Reading a helix and a loop: substitutions in a nanobody against an archaeal RNase P protein

How does a small binder hold a surface that is greasy, acidic and polar within a few residues? That is the problem at this site on ribonuclease P protein component 2 from Candidatus Nanohaloarchaea, part of the machinery that trims precursor tRNAs. One helix offers leucine, valine and tryptophan beside aspartate, glutamate and serine. A neighbouring loop adds another tryptophan and exposed backbone. A binder must cover the grease without burying unpaired charge.

The binder is a nanobody, a single antibody domain that makes contact mainly through three loops, CDR1 to CDR3. Everything below, structures and outcomes alike, is computed: a model judges each interface, and nothing has been measured.

Target sequence: MKRKIPAERKSQRYIKFKIHSNTDHSLSDIVEEFWSAVHSYMGSKDASQAEPWLIANKFSRQNQEGVIRVNRDFEDDLRTSLILIDKVQGEDAFLSTQDVSGTLRKLD

Starting nanobody: QVQLQESGGGLVQPGGSLRLSCAASGDVSSIFMMGWYRQSPGKQRELVATITDDGRTSHVYSVKGRFTISRENAKNAWYLQMNSLKPEDTGVYYCHAQLFDGGSSWGQGTQVTVSS

Computed backbone of the complex, before any changes:
Amino acid sequence: MKRKIPAERKSQRYIKFKIHSNTDHSLSDIVEEFWSAVHSYMGSKDASQAEPWLIANKFSRQNQEGVIRVNRDFEDDLRTSLILIDKVQGEDAFLSTQDVSGTLRKLD
Amino acid sequence: QVQLQESGGGLVQPGGSLRLSCAASGDVSSIFMMGWYRQSPGKQRELVATITDDGRTSHVYSVKGRFTISRENAKNAWYLQMNSLKPEDTGVYYCHAQLFDGGSSWGQGTQVTVSS
């Protein structure tokens, strides 16, 4: 809403991630570490502009994979922020990122 | 579709407390995560705290130990308890619902002013 450009989705990126841990985690398990990493790397100003977003209905607990939406200009910053995650719920973990898309439908 | 209405803001002295409320209506079961954000004068809107549909909370470092996000079971209401308030906490506080499908909804905001 409020932009002259009708294809507002061109400003978004969808990043597939995988959780690597000895424990199968829910999406809710990573939320605190996700926000902490984003704010530590980007700072509050850039984090607000990036509008990072966990897409809950694209999370697979079986595969430990999910999708994050972020504004286009912050794709690399988001991928870098996720590298800072080294624990989830107090257990050793890390996230890898794969597949980047301008639309949600192109991701598994 | 989810509609959000904040309340509970006001003027308070440093060291004081306020409790903000966020009432939700509409398809409330579609909410994955509720958040509180604030916009201080001259700054961009920033995250303060989140709570997921299964109750996991996250608070930004500057409010840890002072603010607590919570939700009331069976009511469509979320809260931000703010203790030990400081002048730098002054701003407009918004609740924000992130939906399971990636959609979102914002409230209109409630003013919090911490001034001696």

Residues are numbered sequentially along each chain. In the starting model, CDR1 and CDR2 lie mostly over the target's helix, around L27 to W35, while CDR3 meets the loop from W53 to N57. Framework residues Q44, R45 and L47 reach Q49, S48 and the W35/H39 face. Each mutant is compared with the incumbent, the best design so far.

1. Q: What happens when CDR1 swaps a greasy side chain for an acid, M33→E?
A: The substitution is expected to reduce affinity sharply, so the incumbent stays. M33 rests on the target's V31, and with E33 the model finds no placement it trusts. A likely reason is charge: a carboxylate gains nothing from a greasy valine.

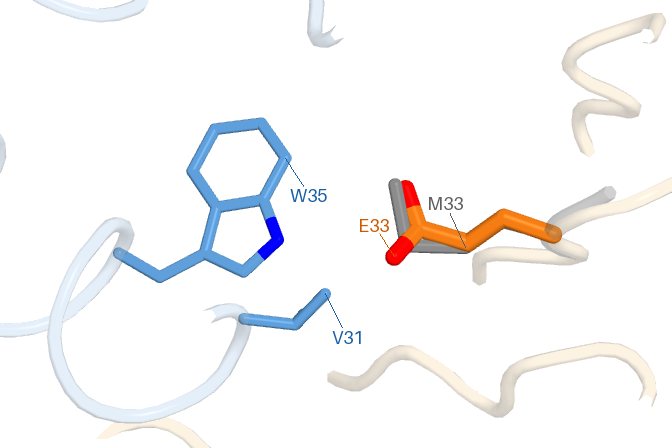
M33→E in the binder, with the old side chain in gray, the new one in orange and target residues V31 and W35 in blue. Each close-up shows one of several predicted models, with close polar atoms joined by dashes; the text counts only contacts that most of the models share.

2. Q: Can CDR2 carry a much larger aromatic side chain at its start, T50→W?
A: This mutant is predicted to be severely damaging and is dropped. The incumbent's T50 sits against the target's W35, and W50 leaves no reliable contact in its place. Size is the probable problem, since tryptophan is far bulkier than threonine, even though two aromatic rings can often pair well.

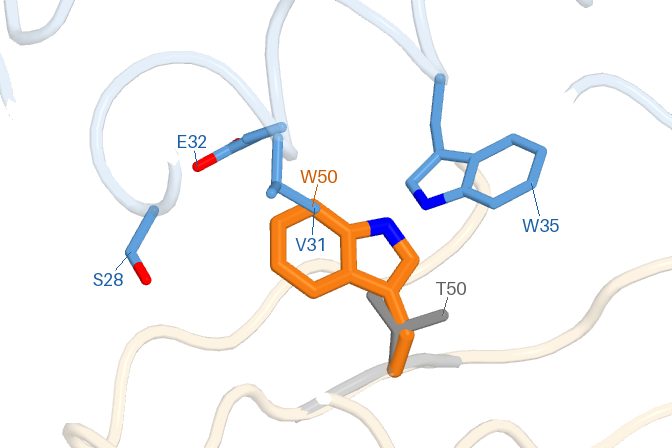
T50→W in the binder, drawn near target residues S28, V31, E32 and W35.

3. Q: In the middle of CDR2, how does a short neutral side chain compare with a long positive one, R56→N?
A: It is predicted to weaken binding, and the incumbent is kept. R56 forms a salt bridge with the target's D29, hydrogen-bonds to Q89 and lies against S28, D29 and Q89. N56 keeps only a hydrogen bond to the backbone of S28. Asparagine has no charge to offer the aspartate, which probably accounts for much of the loss.

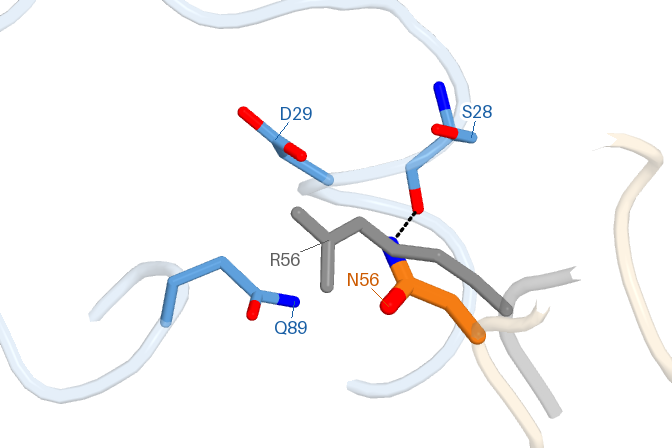
R56→N in the binder, beside target residues S28, D29 and Q89.

4. Q: One position further along CDR2, what does T57→N do?
A: Affinity is expected to fall steeply, and the substitution is not carried forward. T57 has only a marginal contact with the target's E32, yet with N57 the modelled complex loses its definition altogether. So small a contact does not explain so large an effect, and the cause stays open.

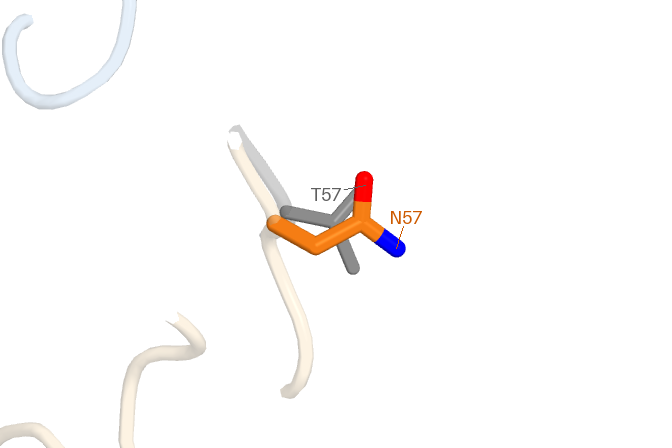
T57→N in the binder, where no target residue is close enough to be drawn.

5. Q: In CDR3, what if a polar side chain becomes a branched greasy one, Q98→I?
A: The model rates this as strongly damaging, and the incumbent holds. The side chain of Q98 hydrogen-bonds to the backbone of the target's L54 while also lying against W53. I98 shows no dependable contact with either. Isoleucine could suit the tryptophan, but it cannot hydrogen-bond through its side chain, and that is the likeliest cost.

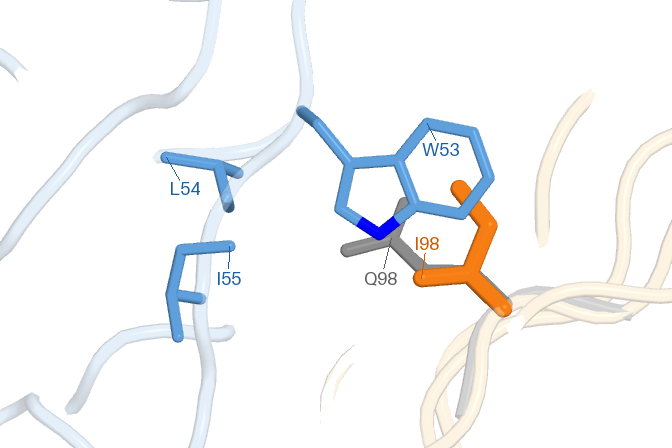
Q98→I in the binder, with target residues W53, L54 and I55.

6. Q: What do three substitutions do together, D54→N and S58→D in CDR2 with D101→A in CDR3?
A: The combination is predicted to weaken binding drastically, so none of it is kept. In the incumbent, D54 hydrogen-bonds to the target's S28, S58 touches E32, and D101 only brushes N57. None of the replacements settles into a trusted contact. An acid at position 58 would face the acidic E32, a plausible source of repulsion, but the three effects cannot be separated here.

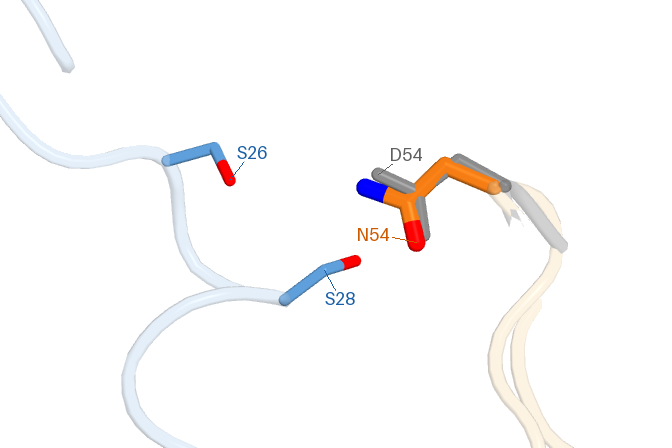
D54→N in the binder, close to target residues S26 and S28.

7. Q: Does CDR1 need a ring, or will a flexible greasy chain do, F32→M?
A: The swap is expected to cost a great deal of affinity, and F32 remains. Its ring covers the target's L27 and A56, linking helix and loop. M32 is greasy too, but the model cannot place it with confidence. Grease alone therefore seems insufficient, and the flat, rigid ring probably matters.

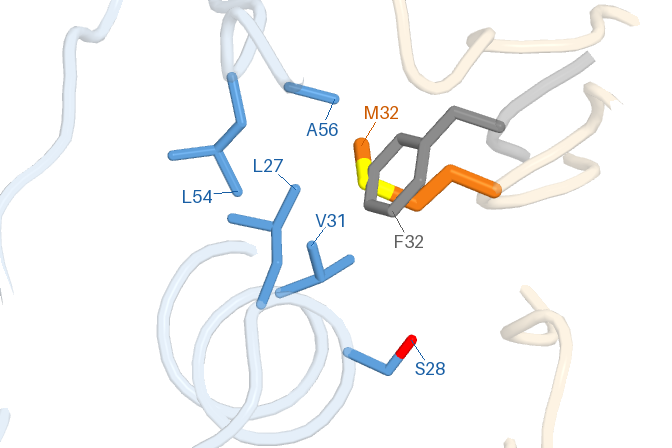
F32→M in the binder, near target residues L27, S28, V31, L54 and A56.

8. Q: How much depends on a small CDR2 side chain when it is trimmed, T52→A?
A: A lot, by this prediction: the mutant is badly damaging and the incumbent stands. T52 contacts both S28 and V31 on the target's helix, and A52 keeps neither contact reliably. Threonine pairs a hydroxyl with a methyl group, which fits a serine beside a valine; alanine loses the hydroxyl and some bulk.

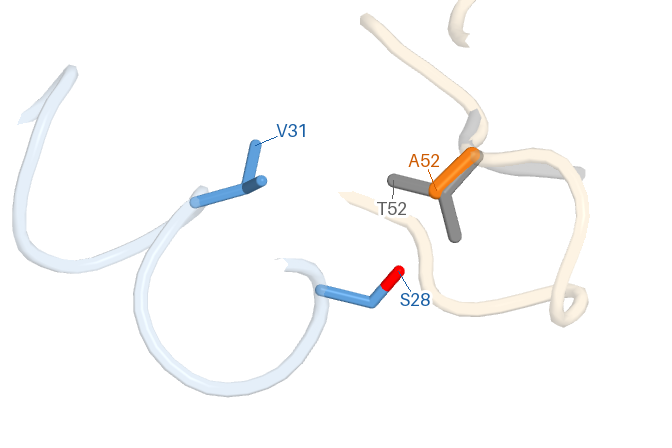
T52→A in the binder, with target residues S28 and V31.

9. Q: Back in CDR3, would a smaller branched greasy residue fit, Q98→V?
A: Valine is predicted to weaken binding severely, so Q98 stays. As in mutant 5, the contact with the target's W53 and the hydrogen bond to the backbone of L54 both disappear from any trusted model. Two greasy residues of different size now fare alike, which supports the idea that this position needs a polar side chain.

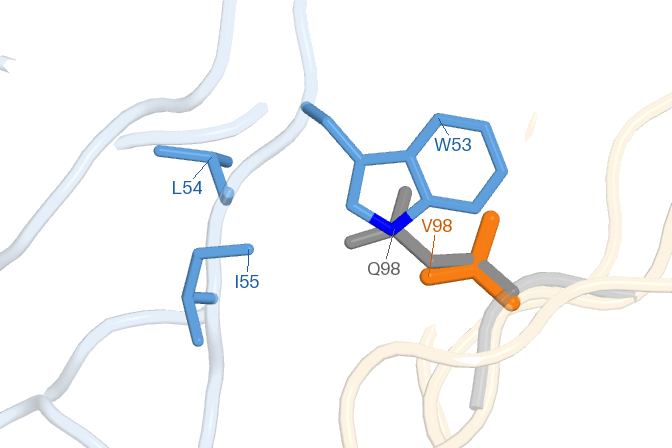
Q98→V in the binder, with target residues W53, L54 and I55.

10. Q: What follows from T50→S and S58→R in CDR2 combined with G102→Y in CDR3?
A: Together they are expected to reduce affinity heavily, and all three are discarded. The incumbent has T50 on the target's W35, S58 on E32, and G102 just reaching W53 and I55. All of these become uncertain. An arginine near E32 looks attractive on charge alone, so that benefit, if real, does not rescue the set. Tyrosine's bulk in place of glycine is one suspect, but no single substitution can be blamed.

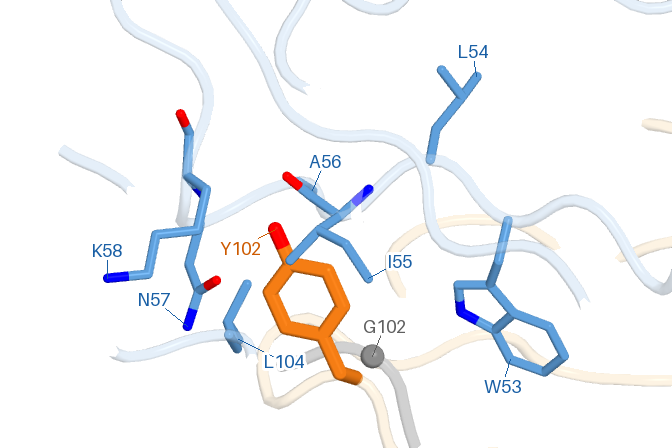
G102→Y in the binder, among target residues W53, L54, I55, A56, N57, K58 and L104.

11. Q: And D53→E in CDR2 with F100→Q and G103→M in CDR3?
A: This combination is predicted to strengthen binding, and it becomes the new incumbent. F100 meets the target only through its backbone, at N57; Q100 keeps that bond and adds one to the backbone of A56. Elsewhere contacts thin out: E53 and M103 have no steady partner, and S104 loses its hold on W53. The extra backbone bond may help, but the credit cannot be divided among the three.

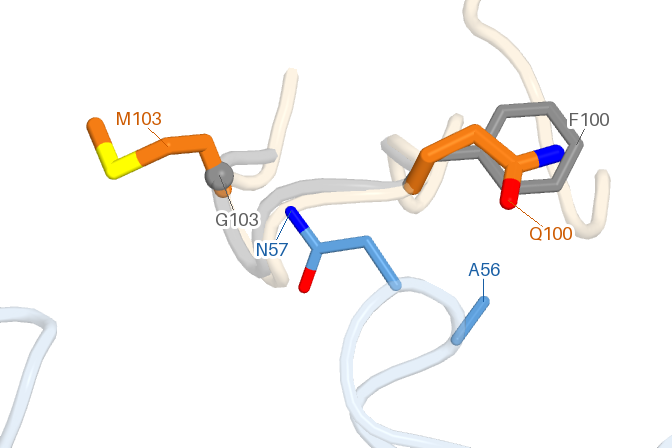
F100→Q and G103→M in the binder, beside target residues A56 and N57.

12. Q: With that incumbent, can the CDR3 acid become a small neutral residue, D101→S?
A: The model expects a large loss of affinity, so D101 is retained. It only grazes the target's I55 and N57, and S101 leaves the complex without a credible arrangement. Serine lacks the negative charge, but contacts this slight do not show why that should matter so much.

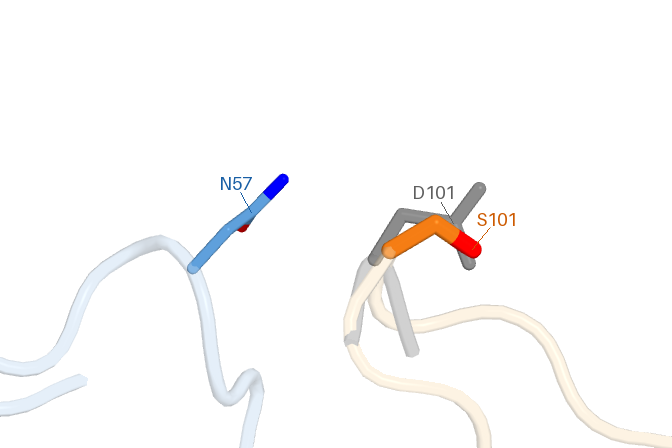
D101→S in the binder, near target residue N57.

13. Q: What does removing a hydroxyl from CDR2 do, S58→A?
A: It is predicted to be highly damaging, and the incumbent is unchanged. S58 lies against the target's E32, and A58 has no contact the model can vouch for. The likely reason is polarity: serine's hydroxyl suits an acidic neighbour, while alanine's methyl group offers it nothing.

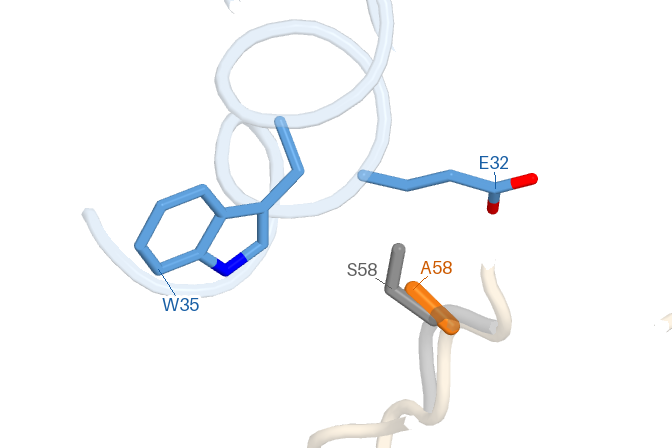
S58→A in the binder, with target residues E32 and W35.

14. Q: In CDR2, how does the shorter acid compare with the longer one, E53→D?
A: The shorter acid is predicted to be advantageous, and this mutant takes over as incumbent. E53 had no steady partner, whereas D53 comes lightly into reach of the target's S28, and M33 now touches W35 as well as V31. The charge is the same, so length is the probable difference. This also restores the starting residue, which suggests that D53→E was not what made mutant 11 better.

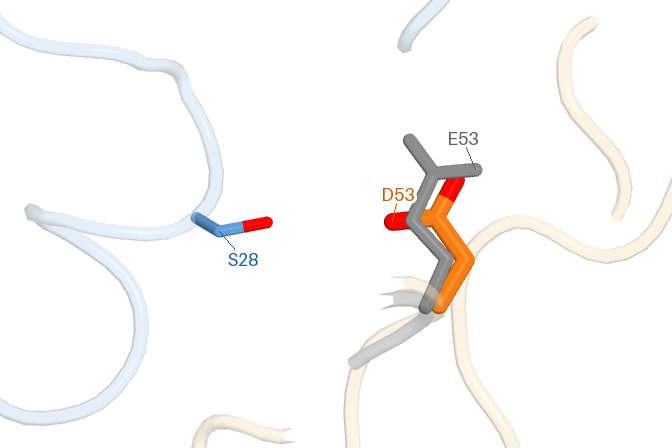
E53→D in the binder, beside target residue S28.

15. Q: Next door, what does the opposite change in length bring, D54→E?
A: The longer acid is expected to enhance affinity, and it is carried forward. D54 hydrogen-bonds to the target's S28; E54 bonds to S26 instead and lies against S28. D53 now hydrogen-bonds to S28, and F32 gains contact with V31. One drawback is that E54 sits near D29, a like charge. The longer reach probably outweighs that repulsion.

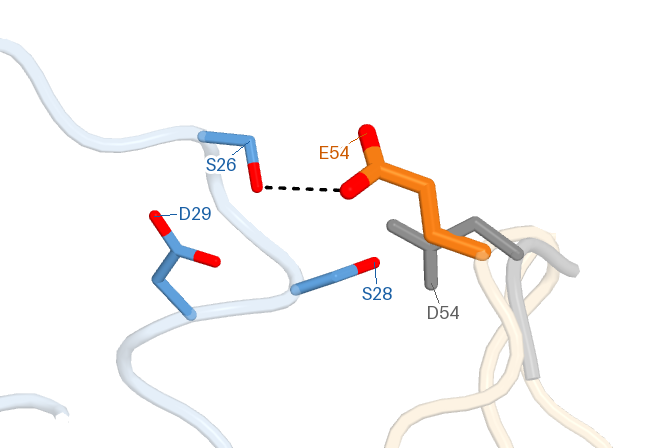
D54→E in the binder, near target residues S26, S28 and D29.

16. Q: What do F32→Y in CDR1 and Q100→K with S104→N in CDR3 do as a set?
A: They are predicted to weaken binding greatly, and the incumbent survives. F32 covers the target's L27, V31 and A56, Q100 bonds through its backbone to A56 and N57, and S104 barely meets W53. No replacement keeps a contact the model trusts. Tyrosine would bring a polar hydroxyl to a greasy patch, a possible fault, but the set does not isolate it.

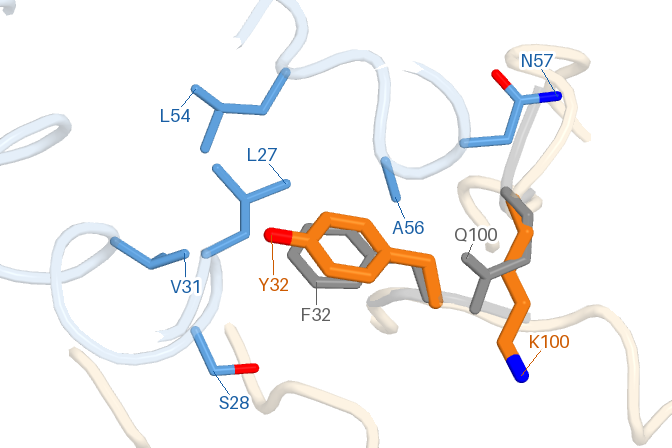
F32→Y and Q100→K in the binder, among target residues L27, S28, V31, L54, A56 and N57.

The best design overall is therefore mutant 15. It differs from the start by D54→E, F100→Q and G103→M, and is predicted to bind far more strongly.

Final nanobody: QVQLQESGGGLVQPGGSLRLSCAASGDVSSIFMMGWYRQSPGKQRELVATITDEGRTSHVYSVKGRFTISRENAKNAWYLQMNSLKPEDTGVYYCHAQLQDGMSSWGQGTQVTVSS

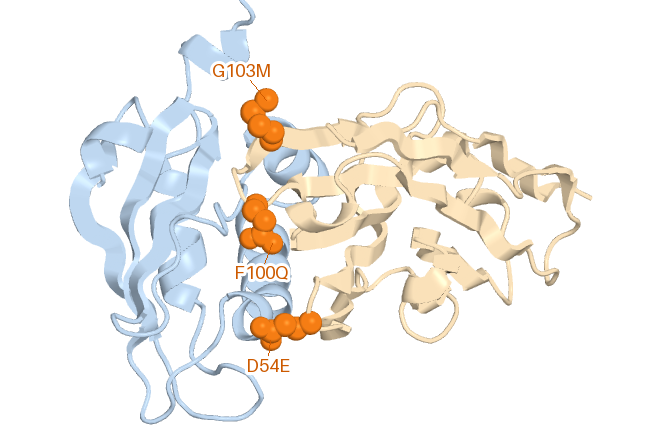
The whole final complex, with the target in pale blue, the binder in pale orange and the side chains that differ from the start as orange spheres.

What does this target want from a binder? The predictions favor matching each patch in kind. Over the greasy side of the helix, they favor an aromatic ring at 32, where methionine fails alone and tyrosine fails only in company, and an uncharged, greasy residue at 33. Beside W35, threonine at 50 is preferred to tryptophan; serine there was tried only within a losing set.

Along the polar edge, they favor threonine at 52 to meet S28 and V31, aspartate at 53, and the longer glutamate at 54. Arginine at 56 answers D29, a pairing worth protecting. Serine at 58 suits E32 better than alanine does, while aspartate and arginine there remain untested alone.

At the loop, glutamine at 98 should keep its side-chain bond to the backbone of L54, which isoleucine and valine cannot make. Glutamine at 100 looks favorable, but it arrived with other changes, as did methionine at 103, which has no steady contact. T57 and D101 are best left alone, though their contacts do not show why.

The things to avoid are charge on the greasy patch, excess bulk beside W35, and greasy side chains where the loop's backbone needs a polar partner.